# Mutating an antibody against a Providencia helix-turn-helix protein

The target, a helix-turn-helix domain-containing protein from Providencia: MEVNNLSYYAGVFLRKSRKEKNLTGKQLAKLMHVSQQQISRYERGECNINIENLHVLANALETEMICFFIDDVFINKENNHI

The starting antibody Fv, with heavy (HC) and light (LC) chains each numbered sequentially: VH: QVQLQESGPGLVAPSQSLSITCTVSGFSLTKYYVNWVRQPPGKGLEWLGMITTRGNAYYNSALKSRLSISKDNSKSQVFLKMNSLHTDDTARYYCARMELLALAYWGQGTTLTVSS VL: DIVLTQSPASLSASVGETVTITCRASGNVGGVLAWYQQKQGKSPQLLVYSADSLEDGVPSRFSGSGSGTQYSLKINSLQPEDFGSYYCQHLYLQPYTFGGGTKLEIK

The two are predicted to dock like this:
Amino acid sequence: MEVNNLSYYAGVFLRKSRKEKNLTGKQLAKLMHVSQQQISRYERGECNINIENLHVLANALETEMICFFIDDVFINKENNHI
Amino acid sequence: QVQLQESGPGLVAPSQSLSITCTVSGFSLTKYYVNWVRQPPGKGLEWLGMITTRGNAYYNSALKSRLSISKDNSKSQVFLKMNSLHTDDTARYYCARMELLALAYWGQGTTLTVSS
Amino acid sequence: DIVLTQSPASLSASVGETVTITCRASGNVGGVLAWYQQKQGKSPQLLVYSADSLEDGVPSRFSGSGSGTQYSLKINSLQPEDFGSYYCQHLYLQPYTFGGGTKLEIK
Repeated sequence: MEVNNLSYYAGVFLRKSRKEKNLTGKQLAKLMHVSQQQISRYERGECNINIENLHVLANALETEMICFFIDDVFINKENNHI
Repeated sequence: QVQLQESGPGLVAPSQSLSITCTVSGFSLTKYYVNWVRQPPGKGLEWLGMITTRGNAYYNSALKSRLSISKDNSKSQVFLKMNSLHTDDTARYYCARMELLALAYWGQGTTLTVSS
Repeated sequence: DIVLTQSPASLSASVGETVTITCRASGNVGGVLAWYQQKQGKSPQLLVYSADSLEDGVPSRFSGSGSGTQYSLKINSLQPEDFGSYYCQHLYLQPYTFGGGTKLEIK
């Protein structure tokens, strides 16, 4: 239904996975050779992640590209308000 | 401590199949990718493939038709299989743990000789 | 597949000299490039990851640089323990190919 939600869900998963690897946004930015602001924009869903960059992000976090779109961690965050 | 150790048959005849086991300790195969690399005597390193945390395998395109990588998370083992061996497959075979977009931890390797 | 071309294939240098090894990629690898040292009879050891990040425990006389398709490993003030073979590898897109290697010999 919400097409704009893809960048949001990918961003939330990106942030979760980065924290599980104990990487700061600055450290991930260095691995990706992008700015720290760019990582922050990805994590907030404020820009699209092209497929090549998503692939490198998945490898850096040692997860698979599909997991950016099928992880149900969002459900748990919504339920925390209940 | 992180350790990887390869074990294999040592000597195999041409046209037969290879099976090498990488036994890991100090980390979980559910959390790290493992790569396979080989080195023929006196030559350079050749990437063979990798297995992801979810068990999906990716292969060197030149060898894809002959390679199979699998794992058993509960036994902490990764398996490399190669069919239809030729003498050109004589090499030292390594497994290595991927970390931070590099191969940071390597086994000592095991030598395979393909000879009649 | 992205092909990595290392140069030179072999190199002789004296202790105290500075040497540079290059790695050229046939396509952009986005800085996702590692350097390894391999001493005779030993497993490879990671020196540099992500083009310019030094692995823990590696002496500061080693440095990596580059972007896009052109990358370099520099060794300042060469020491006797630095002789051996050096390999670059990209981990940008599968297959994660290696360069052909550079053999560094101490004069």

All structures and outcomes here are computed predictions, and none has been checked by experiment.

## Step 1: HC Y33F

HC Y33F, in CDR-H1, was predicted to favor binding and became the running best. HC Tyr33 had rested against the target's Glu62 and Thr63 and hydrogen-bonded to the Thr63 backbone. (Residues without HC or LC belong to the target.) Phenylalanine gave up that bond but kept the packing and its own backbone bond to Glu62, and also reached Asn59. The ring apparently mattered more than the hydroxyl.

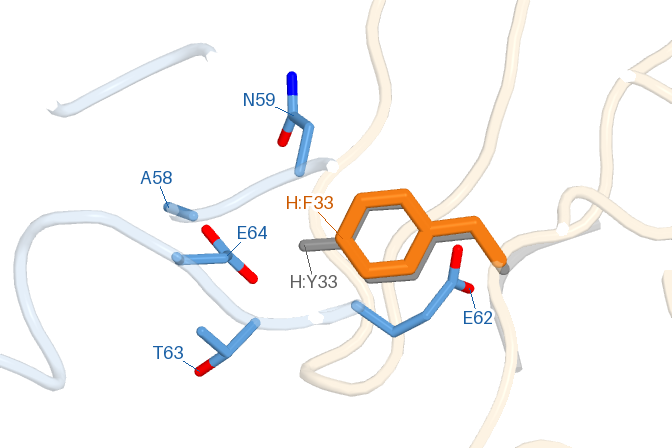
HC Y33F, with the old side chain in gray, the new one in orange, and target residues Ala58, Asn59, Glu62, Thr63 and Glu64 in blue. Here and below, any dashes link polar atoms that lie close in one sampled model; some don't hold up in repeat predictions, and the text doesn't count them.

## Step 2: HC T52K

When HC T52K was introduced into the running best, predicted binding held steady, and threonine stayed. In CDR-H2, HC Thr52 had hydrogen-bonded to Glu64. Lysine still lay against Glu64 but bonded to Asn59, forming no salt bridge despite the nearby acid. HC Arg54 gained a backbone bond to Glu64 while HC Phe33 and HC Thr53 lost bonds to Glu62, perhaps an even trade.

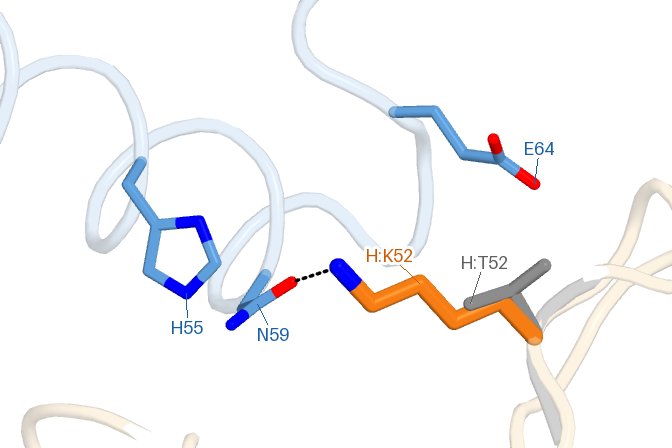
HC T52K beside target residues His55, Asn59 and Glu64.

## Step 3: HC F33Y + LC S50Y

Introduced into the running best, HC F33Y + LC S50Y produced a large loss in predicted binding and was dropped. The complex could not be modelled reliably, so the new contacts were unknown. In CDR-L2, LC Ser50 had nestled against Leu31 and hydrogen-bonded to His33 and the Lys30 backbone. Since the starting design accommodated HC Tyr33, crowding by LC Tyr50 was the likelier problem.

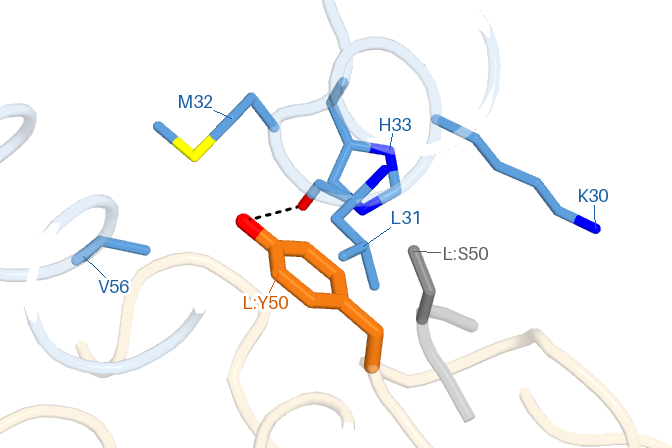
LC S50Y with target residues Lys30, Leu31, Met32, His33 and Val56.

## Step 4: LC S50G

As far as predicted binding went, LC S50G was detrimental, so serine stayed. Glycine retained the backbone bond to His33 but lost serine's side-chain bond to it, the bond to Lys30 and the packing on Leu31. HC Leu100 also slipped from Leu31 to Leu23. A small hydroxyl side chain seemed useful here, probably because it could make hydrogen bonds in little space.

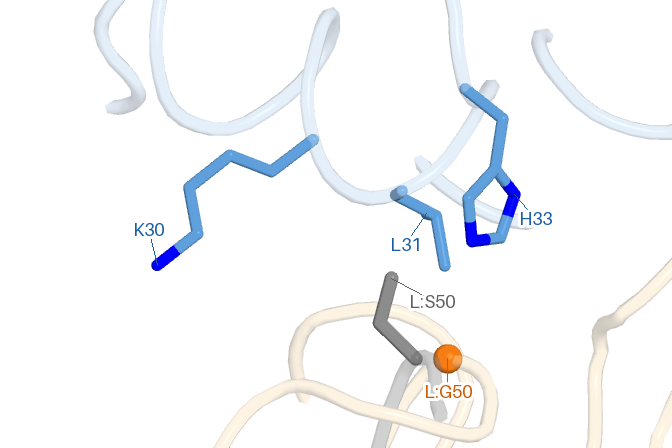
LC S50G near target residues Lys30, Leu31 and His33.

## Step 5: LC L93H

With LC L93H, modelled binding was comparable, and the running best was unchanged. In CDR-L3, LC Leu93 had leaned on His55, whereas histidine leaned on Glu52. Exchanging one partner on the same target helix for another apparently cost little and gained little.

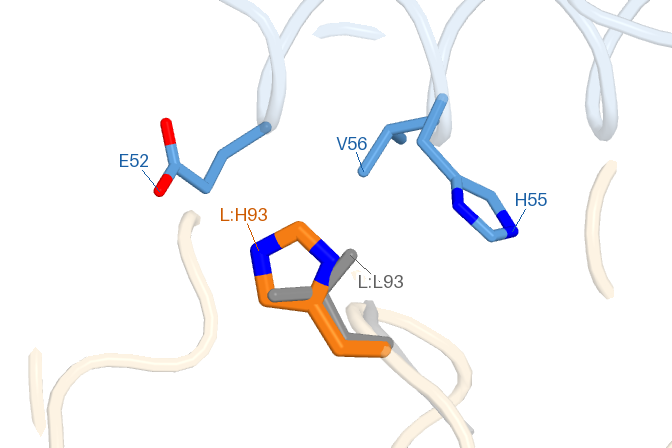
LC L93H alongside target residues Glu52, His55 and Val56.

## Step 6: LC Y92F + LC Q94K

LC Y92F + LC Q94K, both in CDR-L3, was predicted to disfavor binding and was not kept. LC Phe92 preserved tyrosine's contact with Val56, adding packing on Glu52 and a backbone bond to His55. LC Lys94 lost glutamine's hydrogen bond to His55 and only grazed His55 and Asn59. That lost bond was a plausible cause, though this step could not separate the mutations.

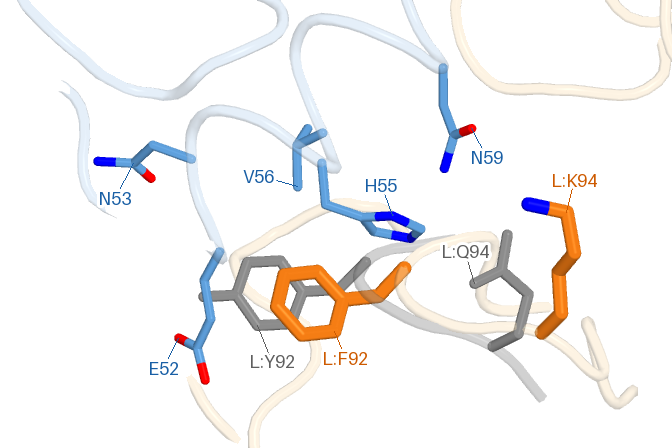
LC Y92F + LC Q94K with target residues Glu52, Asn53, His55, Val56 and Asn59.

## Step 7: LC G31L

When LC G31L entered the running best, predicted binding declined, so glycine remained. In CDR-L1, LC Gly31 had hydrogen-bonded to His33 through its backbone. Leucine replaced that bond with packing, and LC Ser50 lost its bond to Lys30. Having no side chain may have let the loop approach His33 closely.

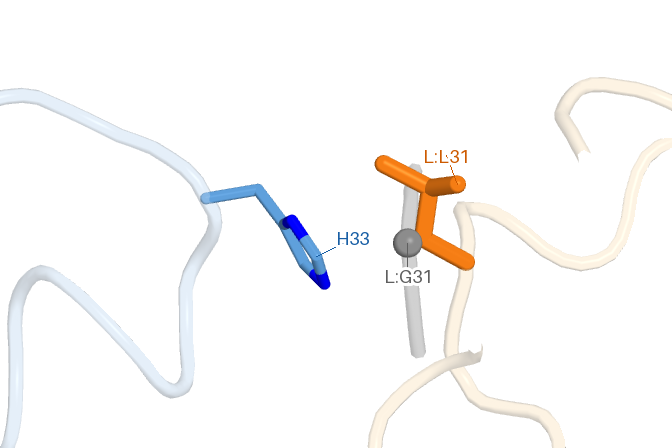
LC G31L next to target residue His33.

## Step 8: HC F33I + HC R54V

HC F33I + HC R54V produced a large drop in computed binding and was discarded. HC Phe33 had covered Asn59, Glu62 and Thr63, while HC Arg54 in CDR-H2 had lain along Glu64 and Cys67. The mutant yielded no trustworthy binding arrangement. Shorter, branched side chains might have left both patches uncovered, but neither mutation could be blamed individually.

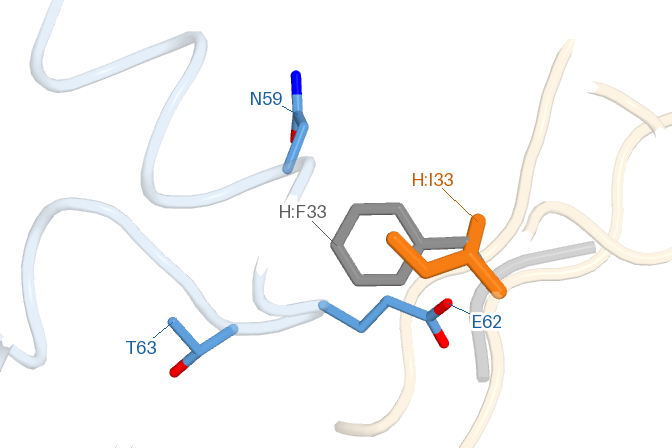
HC F33I with target residues Asn59, Glu62 and Thr63.

## Step 9: HC M98E

For predicted binding, HC M98E was beneficial, and it joined the running best. In CDR-H3, HC Met98 had only brushed Asn59 and Glu62. Glutamate put a negative charge near Glu62, which would normally be repulsive. HC Thr53 did gain packing on Glu62, but the contacts did not really explain the improvement.

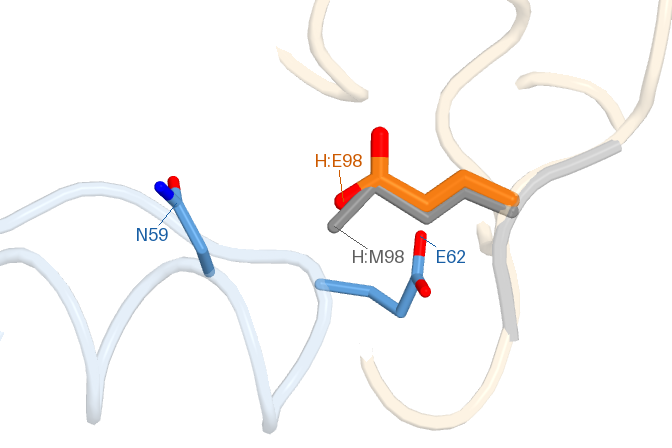
HC M98E near target residues Asn59 and Glu62.

## Step 10: HC E98H

With HC E98H, binding was predicted to be poorer, and glutamate stayed. Histidine removed the like-charge pairing, packed against Glu62 and hydrogen-bonded to Asn59, all attractive on paper. However, HC Phe33 lost Asn59, and LC Tyr92 and LC Leu93 lost their contacts with Glu52. The local gains may have come at the expense of the wider fit.

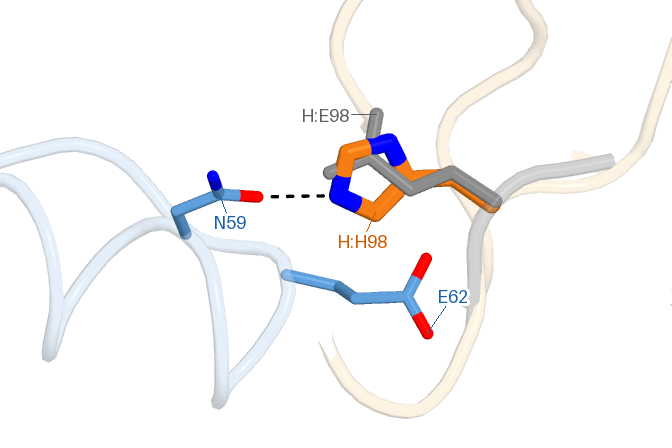
HC E98H beside target residues Asn59 and Glu62.

## Step 11: HC Y32L + LC S50R

HC Y32L + LC S50R was predicted to strongly disfavor binding and was set aside. In CDR-H1, both tyrosine and leucine at HC 32 made only glancing contact. LC Arg50 kept serine's contacts with Leu31 but merely packed against His33 instead of hydrogen-bonding to it, and LC Gly31 lost its His33 bond too. This suggested that bulk at LC 50 was disruptive, although HC Y32L could have contributed.

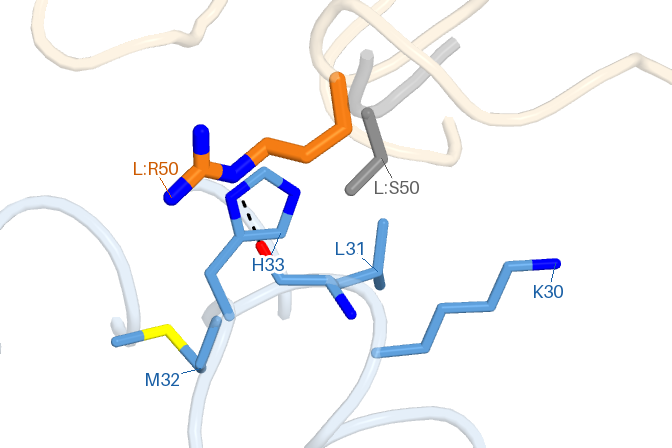
LC S50R with target residues Lys30, Leu31, Met32 and His33.

## Step 12: LC G30N + LC S53T

When LC G30N + LC S53T was introduced, predicted binding improved, and both mutations were carried forward. In CDR-L1, LC Asn30 only skimmed Met32 and His33, as glycine had. In CDR-L2, LC Thr53 gave up serine's hydrogen bond to Lys30, and nearby LC Ser50 lost its contacts with Leu31. These changes did not account for the gain, and neither mutation could be credited alone.

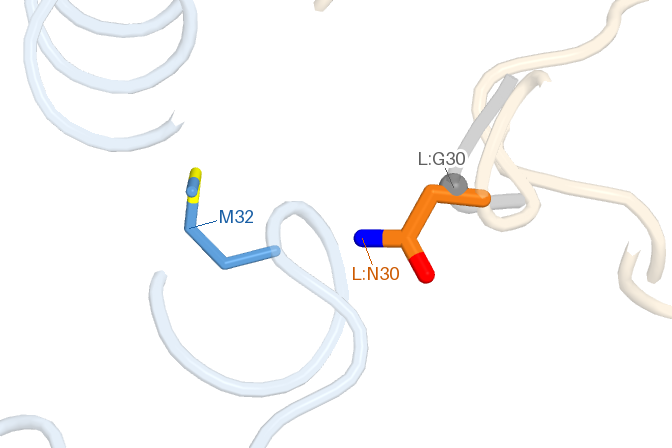
LC G30N near target residue Met32.

## Step 13: HC E98N

Introduced into the running best, HC E98N produced a large predicted loss in binding and was rejected. HC Glu98 had by now only slight contact with Asn59 and Glu62, and neutral asparagine just grazed Glu62. Elsewhere, HC Lys31 lost its backbone bond to Lys21, LC Leu93 left Val56, and LC Gln94 lost its bond to Asn59. The effect of this position therefore seemed indirect.

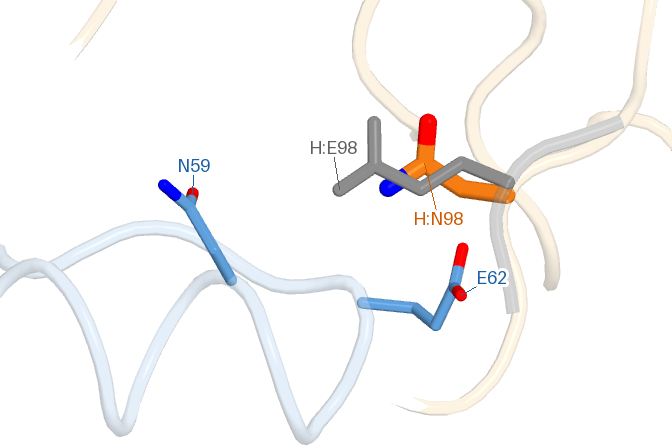
HC E98N with target residues Asn59 and Glu62.

## Step 14: HC E98R

In terms of modelled binding, HC E98R was strongly detrimental, so glutamate again remained. Unlike glutamate, arginine hydrogen-bonded to Asn59, including its backbone, and packed against Glu62. Meanwhile HC Phe33 lost Asn59, HC Thr53 lost its bond to Glu62, and HC Lys31 lost Lys21. As with histidine, engaging the target directly from here seemed to unsettle other contacts.

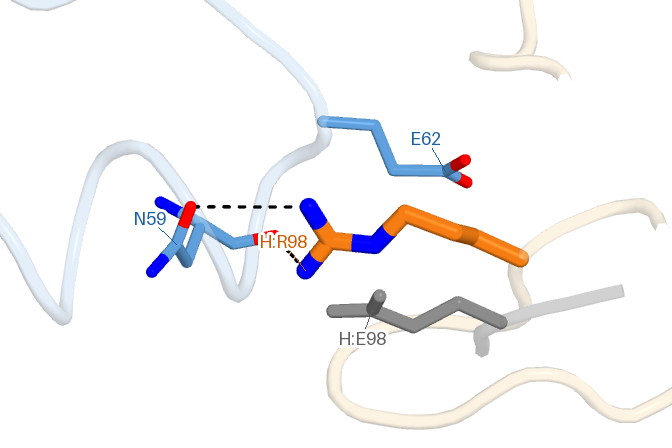
HC E98R alongside target residues Asn59 and Glu62.

## Step 15: LC Y49S

With LC Y49S, predicted binding was weaker, and tyrosine was retained. LC Tyr49, a framework residue bordering CDR-L2, had packed against Leu31, while serine made no lasting contact with the target. Neighboring LC Ser50 also lost hydrogen bonds to Lys30 and His33. The ring probably both covered hydrophobic Leu31 and helped position that neighbor.

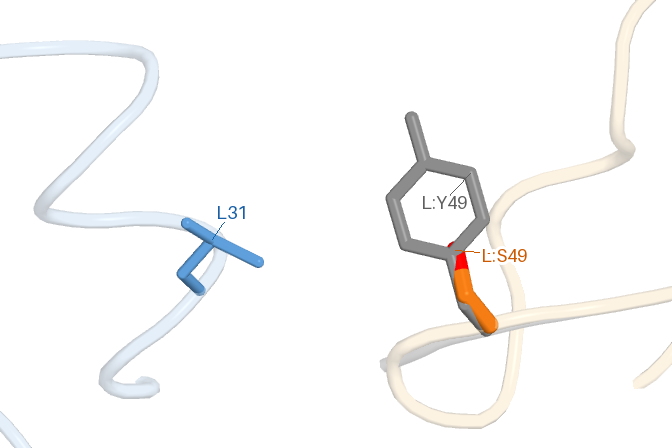
LC Y49S beside target residue Leu31.

## Step 16: HC Y32P

HC Y32P, in CDR-H1, was predicted to disfavor binding and was not adopted. Tyrosine had only brushed Lys21 and Glu62, and proline still brushed Glu62. On either side, however, HC Lys31 and HC Phe33 lost their backbone bonds to Lys21 and Glu62, respectively. Proline restricts backbone geometry and may have distorted the loop.

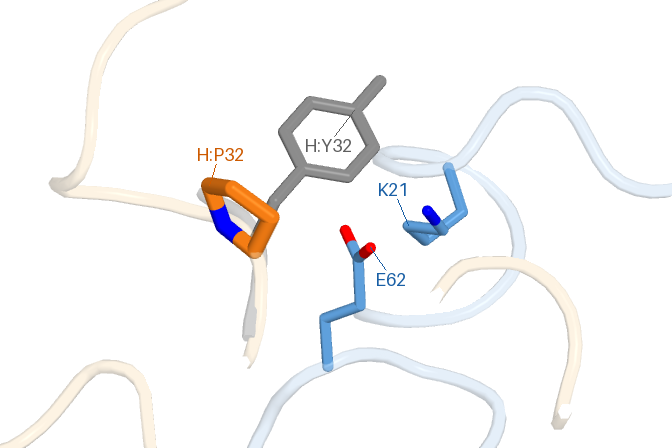
HC Y32P near target residues Lys21 and Glu62.

## Step 17: LC Y92Q

When LC Y92Q was made, computed binding declined, so tyrosine stayed. LC Tyr92 had hydrogen-bonded to Glu52 and packed against Val56. Glutamine lost the bond and hardly reached Val56, and LC Leu93 also came away from Val56. A flexible polar side chain was apparently a poor substitute for a ring over this hydrophobic spot.

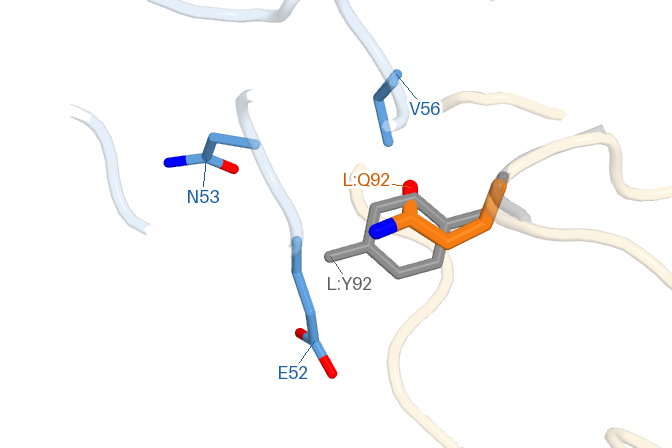
LC Y92Q with target residues Glu52, Asn53 and Val56.

## Step 18: LC Q94K

On its own, LC Q94K produced a loss in predicted binding and was dropped. LC Gln94 had hydrogen-bonded to His55 and Asn59, whereas lysine only skimmed Asn59. Some HC packing on Asn59, Glu62 and Glu64 also disappeared. Glutamine's amide, which can both donate and accept hydrogen bonds, seemed the better match, supporting the suspicion from step 6.

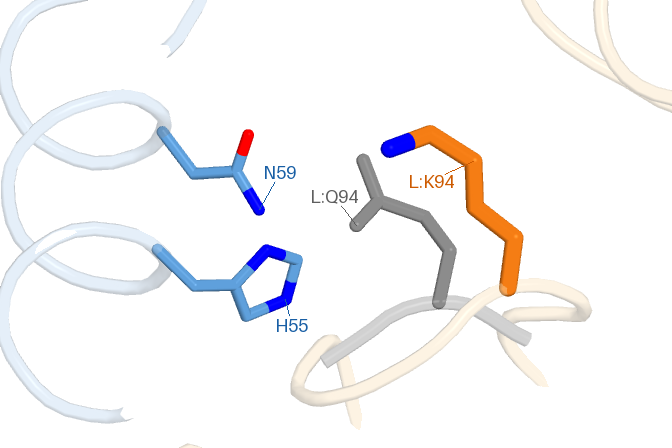
LC Q94K beside target residues His55 and Asn59.

## The final design and what the target wants

The best design overall came from step 12 and carried HC Y33F + HC M98E + LC G30N + LC S53T. It was predicted to bind far better than the start, with a confidently modelled interface.

Its sequence: VH: QVQLQESGPGLVAPSQSLSITCTVSGFSLTKYFVNWVRQPPGKGLEWLGMITTRGNAYYNSALKSRLSISKDNSKSQVFLKMNSLHTDDTARYYCAREELLALAYWGQGTTLTVSS VL: DIVLTQSPASLSASVGETVTITCRASGNVNGVLAWYQQKQGKSPQLLVYSADTLEDGVPSRFSGSGSGTQYSLKINSLQPEDFGSYYCQHLYLQPYTFGGGTKLEIK

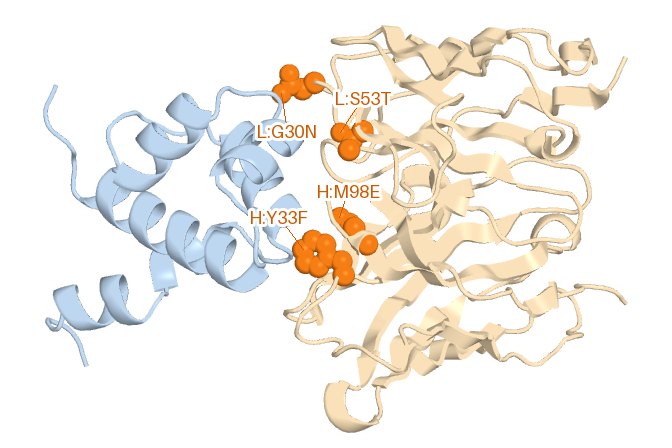
The whole final complex, with the target in pale blue, the binder in pale orange, and side chains that differ from the start as orange spheres.

Around Asn59 and the Glu62 to Glu64 loop, the predictions favored phenylalanine at HC 33 and glutamate at HC 98, the latter for reasons the contacts left unclear. HC Thr52 and HC Asn56 supplied hydrogen bonds to Glu64, HC Arg54 lay along Glu64 and Cys67, and HC Leu101 covered Asn59 and Ala60, though none of these was shown to be essential.

From Lys30 to His33, they favored glycine at LC 31, a small hydroxyl side chain at LC 50 and an aromatic ring at LC 49, which shared Leu31 with HC Leu100. LC Asp52 added a salt bridge to Lys30, and LC Asn30 and LC Thr53 were favored as a pair. Along the helix from Glu52 to Asn59, they favored tyrosine at LC 92 and glutamine's amide at LC 94, while LC 93 tolerated leucine or histidine.

The predictions argued against proline at HC 32, leucine at LC 31, lysine at LC 94, stripping the rings from LC 49 or LC 92, and glycine or probably anything bulky at LC 50. They also disfavored histidine, asparagine and arginine at HC 98, where even new hydrogen bonds to the target did not mean better predicted binding.